# Reading a minibinder interface with a bacterial nucleotidyltransferase domain protein

The target is a bacterial nucleotidyltransferase domain-containing protein: MVAAESEIVVIALIVDNTVQIAELCRRQIVRKLEVFGSATTDRFDSATSDVDMIVDLEPYSDDIADRYLDLAYGLEEILGRSVDLITSRSIRNPYFRLAVDSQRETVYEDVNREAAA

The starting design is a 93-residue helical minibinder: SAVEKVFELSERILESGRLTNEDIKELTKNFIEAWHEFGENPEGAEEEIEEMKRYFRLLEFLAKSEEIRRALRLMIRVGSRLGKQIRAAKAAQ

The predicted pose of the binder on its target:
């Protein structure tokens, strides 16, 4: 069992702000938001570490810059630190997915759109 | 390509000496699209990312608002993160 302090710290940041993150994600039509990198390990420094995130913003349309920037800024405001926000499409190639898959945790997912069948 | 568009827009902004919110939105859109192109063909991507970051640092000199500086700094940080992912993927080969 791995009970890393950084996992606890990242989870606390997310748990304490779950409602705000979900509202922001709904406003920007986010399909899925994940955290990865040091934020999922014991190397996370709650005072100084950036938070690395992956976002699924499909479909990509003319307003993508606004959605991306507003999302990134909103996350930084909610979490009180820099957020490095990468699109899930940028790492879709199997080559990149192997580099990140072991270090990612779901923060938000739009289950209502997926459940509507 | 989106990579070429990022370079072209950056050079036009530097030549004009004026960087607007519209320019930042166009840079951001094309930078995101370049990420997707790197995901499809990572060969040479690290060098192109570093060149984009150099342009963004030069563009910071033209930034007249914290909002514009924030967007440029964000793109620089994300470029660095993407470069790390590319290097990590190469090392796993």
């Amino acid at each position: 069992m791995v009970a890393a302090e950084s996992e606890i710290v990242v989870i606390a940041l997310i748990v304490d702000n779950t409602v705000q993150i979900a509202e922001l994600c709904r406003r920007q039509i986010v399909r899925k938001l994940e955290v990865f990198g040091s934020a999922t390990t014991d190397r996370f420094d709650s005072a100084t570490s950036d938070v690395d995130m992956i976002v699924d913003l499909e479909p990509y349309s003319d307003d993508i810059a606004d959605r991306y920037l507003d999302l990134a800024y909103g996350l930084e405001e909610i979490l009180g630190r820099s957020v490095d926000l990468i699109t899930s499409r940028s790492i879709r190639n199997p080559y990149f997915r192997l580099a990140v898959d072991s270090q990612r945790e779901t923060v938000y997912e739009d289950v209502n759109r997926e459940a509507a069948a | 390509s989106a990579v070429e568009k990022v370079f072209e827009l950056s050079e036009r902004i530097l030549e004009s000496g004026r960087l607007t919110n519209e320019d930042i939105k166009e840079l951001t859109k094309n930078f995101i699209e370049a990420w997707h192109e790197f995901g499809e063909n990572p060969e040479g991507a690290e060098e192109e990312i570093e060149e984009m970051k150099r342009y963004f640092r030069l563009l910071e000199f033209l930034a007249k608002s914290e909002e514009i500086r924030r967007a440029l700094r964000l793109m620089i940080r994300v470029g660095s993160r993407l470069g790390k992912q590319i290097r990590a993927a190469k090392a796993a080969q």

The site spans a target helix carrying Ala65, Tyr68, Leu69, Tyr73 and Glu76, strands carrying Phe36, Asp52, Asp84 and Ile86, and a stretch from Ser90 to Phe96. The binder meets it mainly with helices 2 and 4. All structures and binding outcomes here are computed, not measured. Every substitution is in the binder, and each trial is built on and compared with the best design so far.

## Trial 1: T28V+I32V

On binder helix 2, Thr28 rests against target Ala65 and Leu69, and Ile32 against target Tyr68. If we introduce T28V+I32V, what we see is looser predicted binding, so the pair is dropped.

Both valines keep those partners, but binder His36 loses its hydrogen bond to target Thr87. This trial alone cannot say which substitution is responsible.

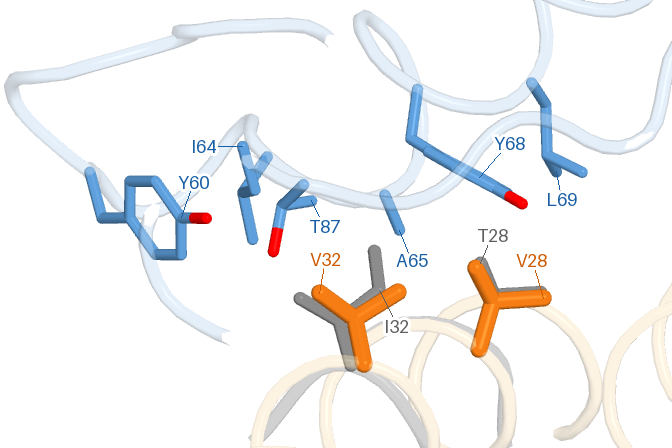
T28V+I32V near target Ala65, Tyr68 and Leu69, with old side chains gray, new ones orange and target residues blue. Throughout, dashed lines are the polar contacts of just the one model drawn; the text goes by what most predictions agree on, which may be fewer bonds.

## Trial 2: I32L+G39S

Binder Ile32 touches target Tyr68, and Gly39, further along helix 2, makes a backbone hydrogen bond to target Asn93. What I32L+G39S does to predicted binding is leave it about as is, and neither is kept.

Leu32 still meets Tyr68, while Ser39 keeps the backbone bond and adds target Phe96. Binder His36 loses several contacts, so gains and losses may cancel.

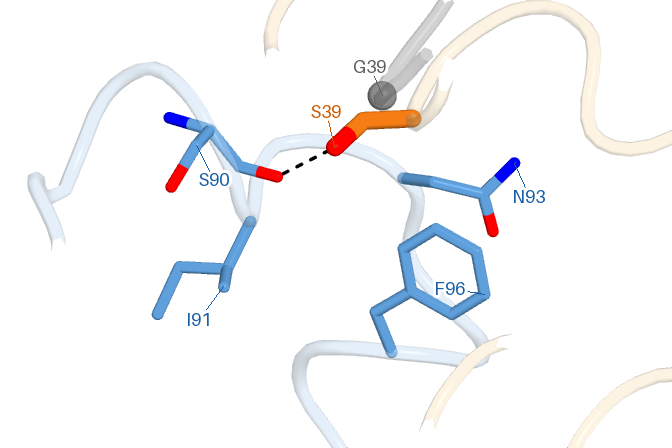
G39S near target Ser90, Asn93 and Phe96.

## Trial 3: R70G+I86L

On binder helix 4, Arg70 lies against target Tyr73 and forms a salt bridge with Glu76, while Ile86 touches target Phe96. After R70G+I86L, the binder shows a loss in predicted affinity, and the pair is set aside.

Leu86 reaches both target Tyr95 and Phe96, but Gly70 has no lasting contact. Glycine removes a packing surface and tends to destabilize helices, making it the likelier cause.

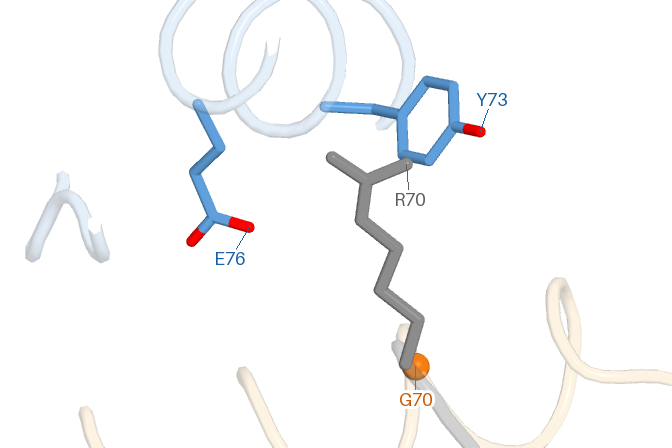
R70G beside target Tyr73 and Glu76.

## Trial 4: I32V

Binder Ile32, which sits against target Tyr68, now changes alone. Predicted affinity for the I32V variant goes down sharply, so isoleucine stays.

Val32 still touches Tyr68, and the small changes around binder His36 hardly explain so large a loss. Valine is one carbon shorter and probably fills the space beside the ring less well. That fits the tolerance of leucine, which matches isoleucine in size, in trial 2.

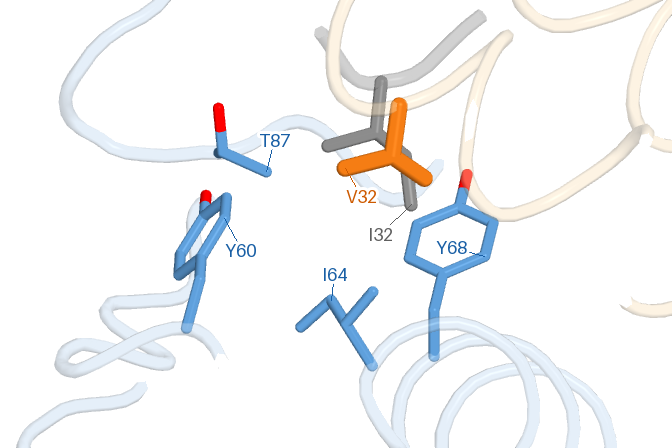
I32V near target Tyr60, Ile64 and Tyr68.

## Trial 5: G39N+R81N

Binder Gly39 bonds through its backbone to target Asn93. Arg81, on helix 4, lies against target Phe36 and Ile86 and forms a salt bridge with Asp52. G39N+R81N is expected to weaken the complex greatly, and is rejected.

Asn39 trades Asn93 for a hydrogen bond to the backbone of target Ser90. Asn81, short and neutral, only grazes the target. Losing the salt bridge is a plausible cause, though Asn39 may contribute.

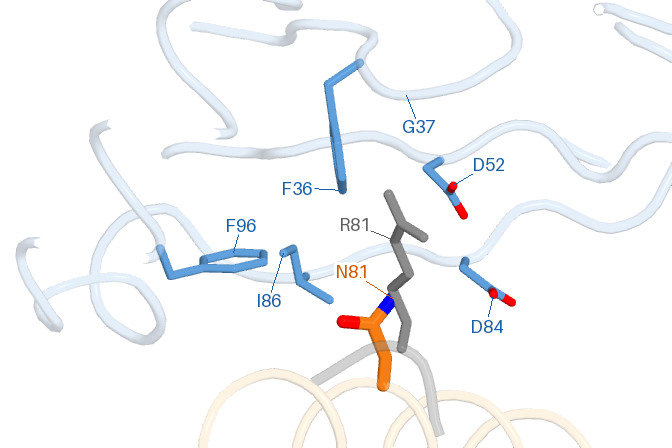
R81N near target Phe36, Asp52, Asp84 and Ile86.

## Trial 6: T28V

Binder Thr28 contacts target Ala65 and Leu69. If we introduce T28V alone, we see tighter predicted binding, and this becomes the best design so far.

Val28 has the same partners. It resembles threonine in shape but replaces the hydroxyl with a methyl, which should suit these nonpolar neighbors. In hindsight, T28V probably softened the damage from I32V in trial 1.

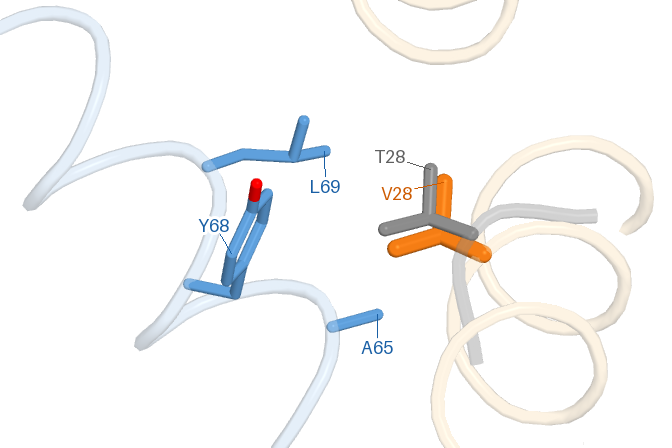
T28V near target Ala65, Tyr68 and Leu69.

## Trial 7: R70K+A89M

Binder Arg70 engages target Tyr73 and Glu76, and Ala89, late in helix 4, touches target Tyr95 and Phe96. What R70K+A89M does to predicted binding is weaken it, so neither is kept.

Lys70 stays on Tyr73 but loses the salt bridge despite its positive charge. Met89 finds no new partner. Either lost contact with Glu76 or extra bulk at position 89 could be responsible.

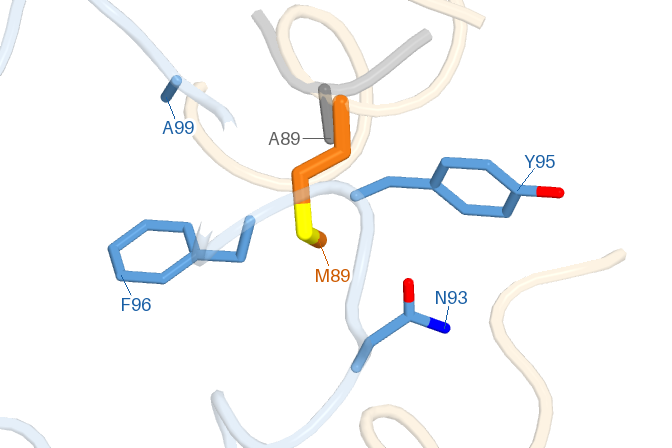
A89M near target Asn93, Tyr95 and Phe96.

## Trial 8: R70I

Binder Arg70, with its hold on target Tyr73 and Glu76, now changes alone. After R70I, the binder shows a large loss in predicted affinity, and arginine stays.

Ile70 touches only Tyr73, and binder Ala71 loses its backbone hydrogen bond to that residue. Glycine, lysine and isoleucine all miss Glu76, suggesting that this position needs to span both target residues.

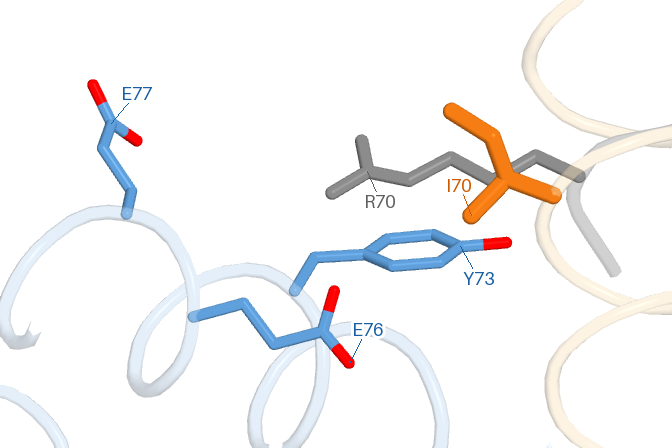
R70I near target Tyr73, Glu76 and Glu77.

## Trial 9: E40Q+M75G+Q93R

Binder Glu40, on helix 2, makes a backbone hydrogen bond to target Asn93. Met75, on helix 4, has no persistent target contact, and the terminal Gln93 touches target Tyr95. Predicted affinity for E40Q+M75G+Q93R falls steeply, and all three are discarded.

Gln40 only brushes Asn93, Arg93 keeps Tyr95, and binder His36 loses its hold on target Tyr60, Thr87 and Ser90. Gly75 still makes no contact but may destabilize its helix. The effects cannot be separated.

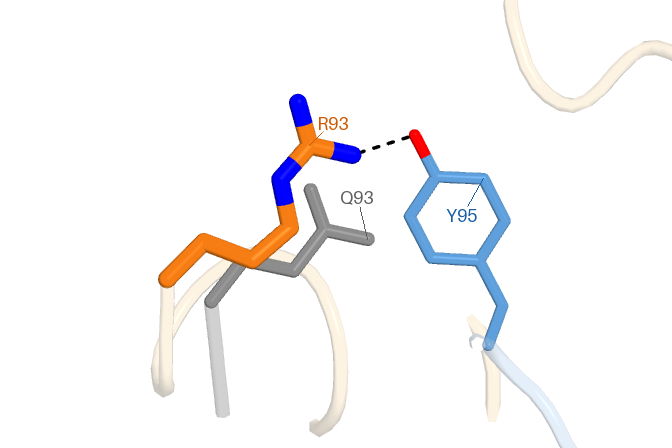
Q93R beside target Tyr95.

## Trial 10: Q93A

Binder Gln93 ends the chain against target Tyr95. Q93A is expected to leave the complex essentially unchanged, and is not adopted.

Ala93 still touches Tyr95, so the glutamine's amide apparently adds little.

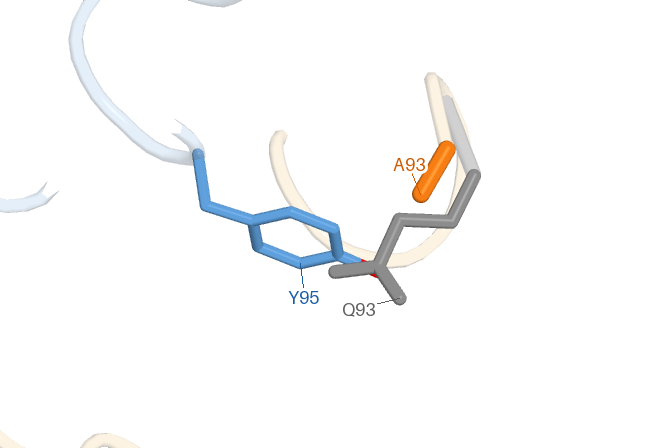
Q93A beside target Tyr95.

## Trial 11: W35Q+R81K

Binder Trp35, on helix 2, rests on target Tyr68 and Thr87. Arg81 now lies against target Asp52 and Asp84, with a salt bridge to the former. If we introduce W35Q+R81K, we see tighter predicted binding, and both are carried forward.

Gln35 hydrogen-bonds to Tyr68 and the backbone of Thr87. Lys81 keeps the salt bridge and touches target Ile86. Binder Ile32 also gains target Tyr60 and Ile64, so removing the bulky tryptophan may let helix 2 settle closer, although neither substitution is isolated.

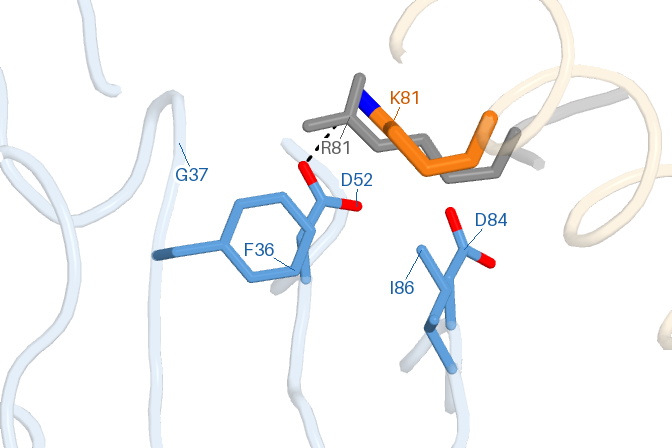
R81K near target Asp52, Asp84 and Ile86.

## Trial 12: R70F+L82Q+Q85M

All three positions lie on binder helix 4. Arg70 engages target Tyr73 and Glu76, Leu82 touches target Ile86, and Gln85 touches target Phe96. What R70F+L82Q+Q85M does to predicted binding is strengthen it, giving a new best design so far.

Phe70 covers target Ala72, Tyr73 and Glu76. The salt bridge is therefore dispensable in this combination, and broad coverage may be what arginine and phenylalanine share. Met85 settles against the nonpolar target Phe36 and Ile86, while Gln82 makes only glancing contact and binder Gln35 loses its hydrogen bonds. Better packing plausibly explains the gain, but the credit belongs to the set.

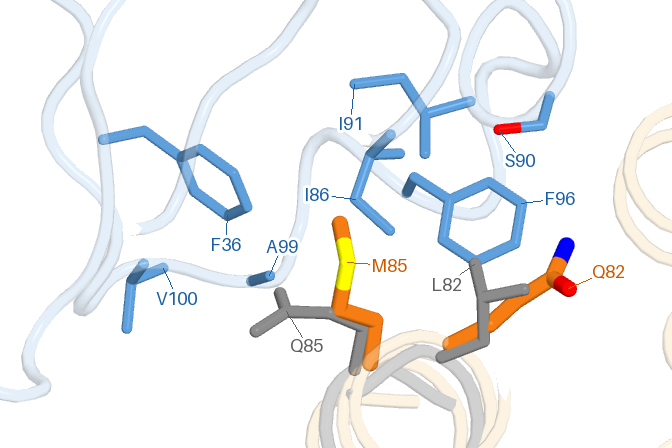
Q85M+L82Q near target Phe36, Ile86, Ser90 and Phe96.

## Trial 13: Q35R+L74W

Binder Gln35 now only skims the target, while Leu74, on helix 4, sits against target Tyr68 and Ala72. After Q35R+L74W, the binder shows a large loss in predicted affinity, and the pair is dropped.

Arg35 makes little contact. Trp74 adds target Leu69, but contacts disappear elsewhere, including the bond from binder Gly39 to target Asn93. The large ring may push the partners apart, though Arg35 could also be at fault.

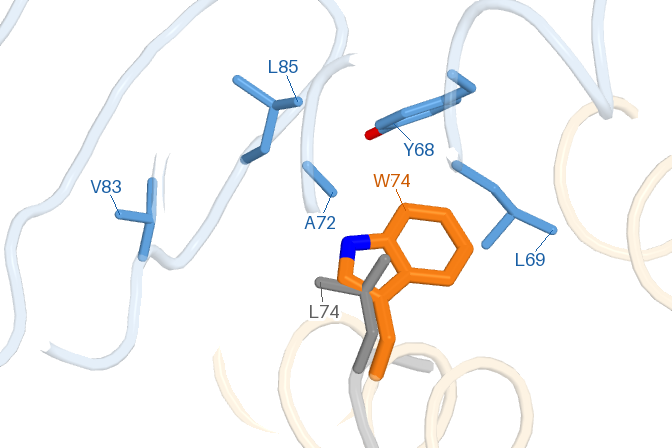
L74W near target Tyr68, Leu69 and Ala72.

## Trial 14: K81R

Binder Lys81 touches target Phe36, Asp84 and Ile86 and forms a salt bridge with Asp52. Predicted affinity for the K81R variant stays about the same, so lysine remains.

Arg81 keeps all these partners except Asp84. Either long, positive side chain seems to serve, hinting that W35Q mattered more in trial 11, although the surrounding design has since changed.

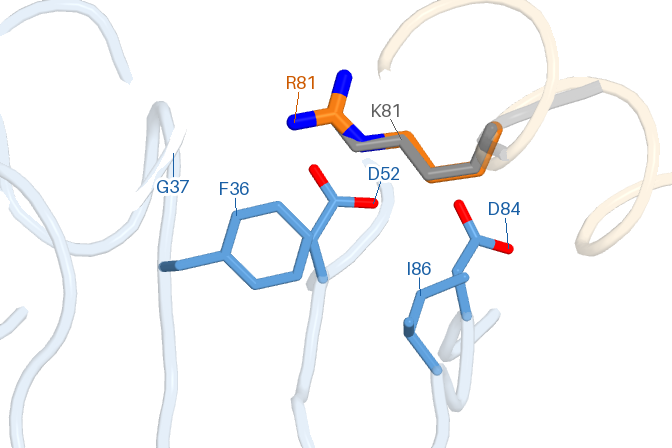
K81R near target Phe36, Asp52 and Ile86.

## Trial 15: K25M

Binder Lys25, early in helix 2, forms a salt bridge with target Asp66. K25M is expected to leave the complex about as stable as before, and is not kept.

Met25 gives up the bridge but lies against target Ala65, Asp66 and Leu69. The added nonpolar contact may offset the lost charge pair.

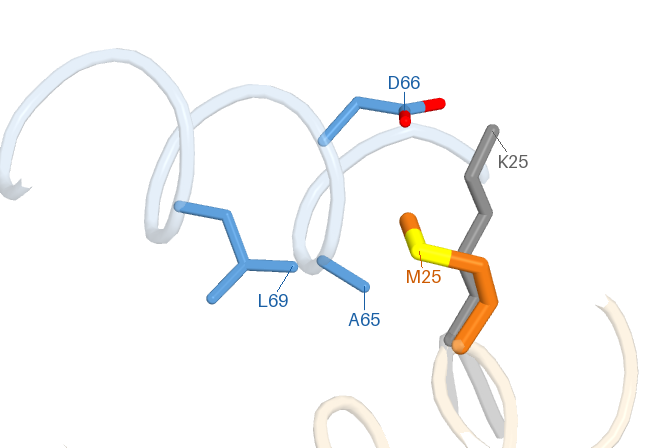
K25M near target Ala65, Asp66 and Leu69.

## Trial 16: Q35L+A71S

Binder Gln35 lightly brushes the target around Tyr68 and Ser90, and Ala71, on helix 4, touches target Leu69. If we introduce Q35L+A71S, we see steady predicted binding, and neither is adopted.

Leu35 only grazes Ser90, and Ser71 keeps Leu69. Binder Gln82 gains a hydrogen bond to the Ser90 backbone while Gly39 loses its bond to target Asn93, perhaps an even trade.

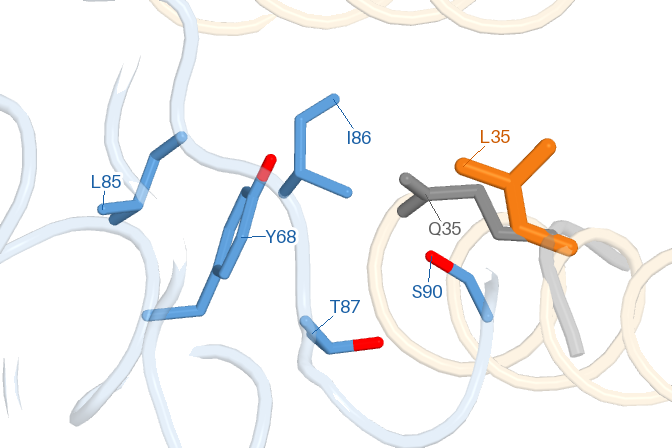
Q35L near target Tyr68, Thr87 and Ser90.

## What this target wants from a binder

The best design overall comes from trial 12 and carries T28V+W35Q+R70F+R81K+L82Q+Q85M. It has a confidently modelled interface and is predicted to bind far better than the starting design.

Its sequence is: SAVEKVFELSERILESGRLTNEDIKELVKNFIEAQHEFGENPEGAEEEIEEMKRYFRLLEFLAKSEEIRFALRLMIRVGSKQGKMIRAAKAAQ

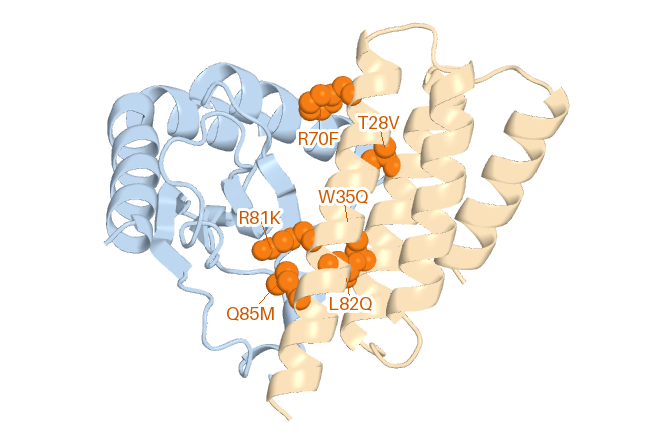
The whole final complex, with the target pale blue, the binder pale orange and side chains that differ from the start as orange spheres.

On binder helix 2, the predictions favor nonpolar valine at 28 against target Ala65 and Leu69, and an isoleucine-sized side chain at 32 against target Tyr68. Positions 25, 35 and 93 appear more forgiving.

On helix 4, they favor a broad side chain at 70 spanning target Tyr73 and Glu76, and lysine or arginine at 81 for target Asp52. Phe70 and Met85, the latter against target Phe36 and Ile86, are supported only together with Gln82. Binder Lys29, His36 and Arg77 supply polar links to target Asp62, Thr87 and Asp84 respectively, but were never varied.

The clearest things to avoid are valine at 32 and isoleucine at 70. With less certainty, since they came alongside other substitutions, the predictions also disfavor glycine within helix 4, a short neutral residue at 81, and extra bulk at 74 or 89.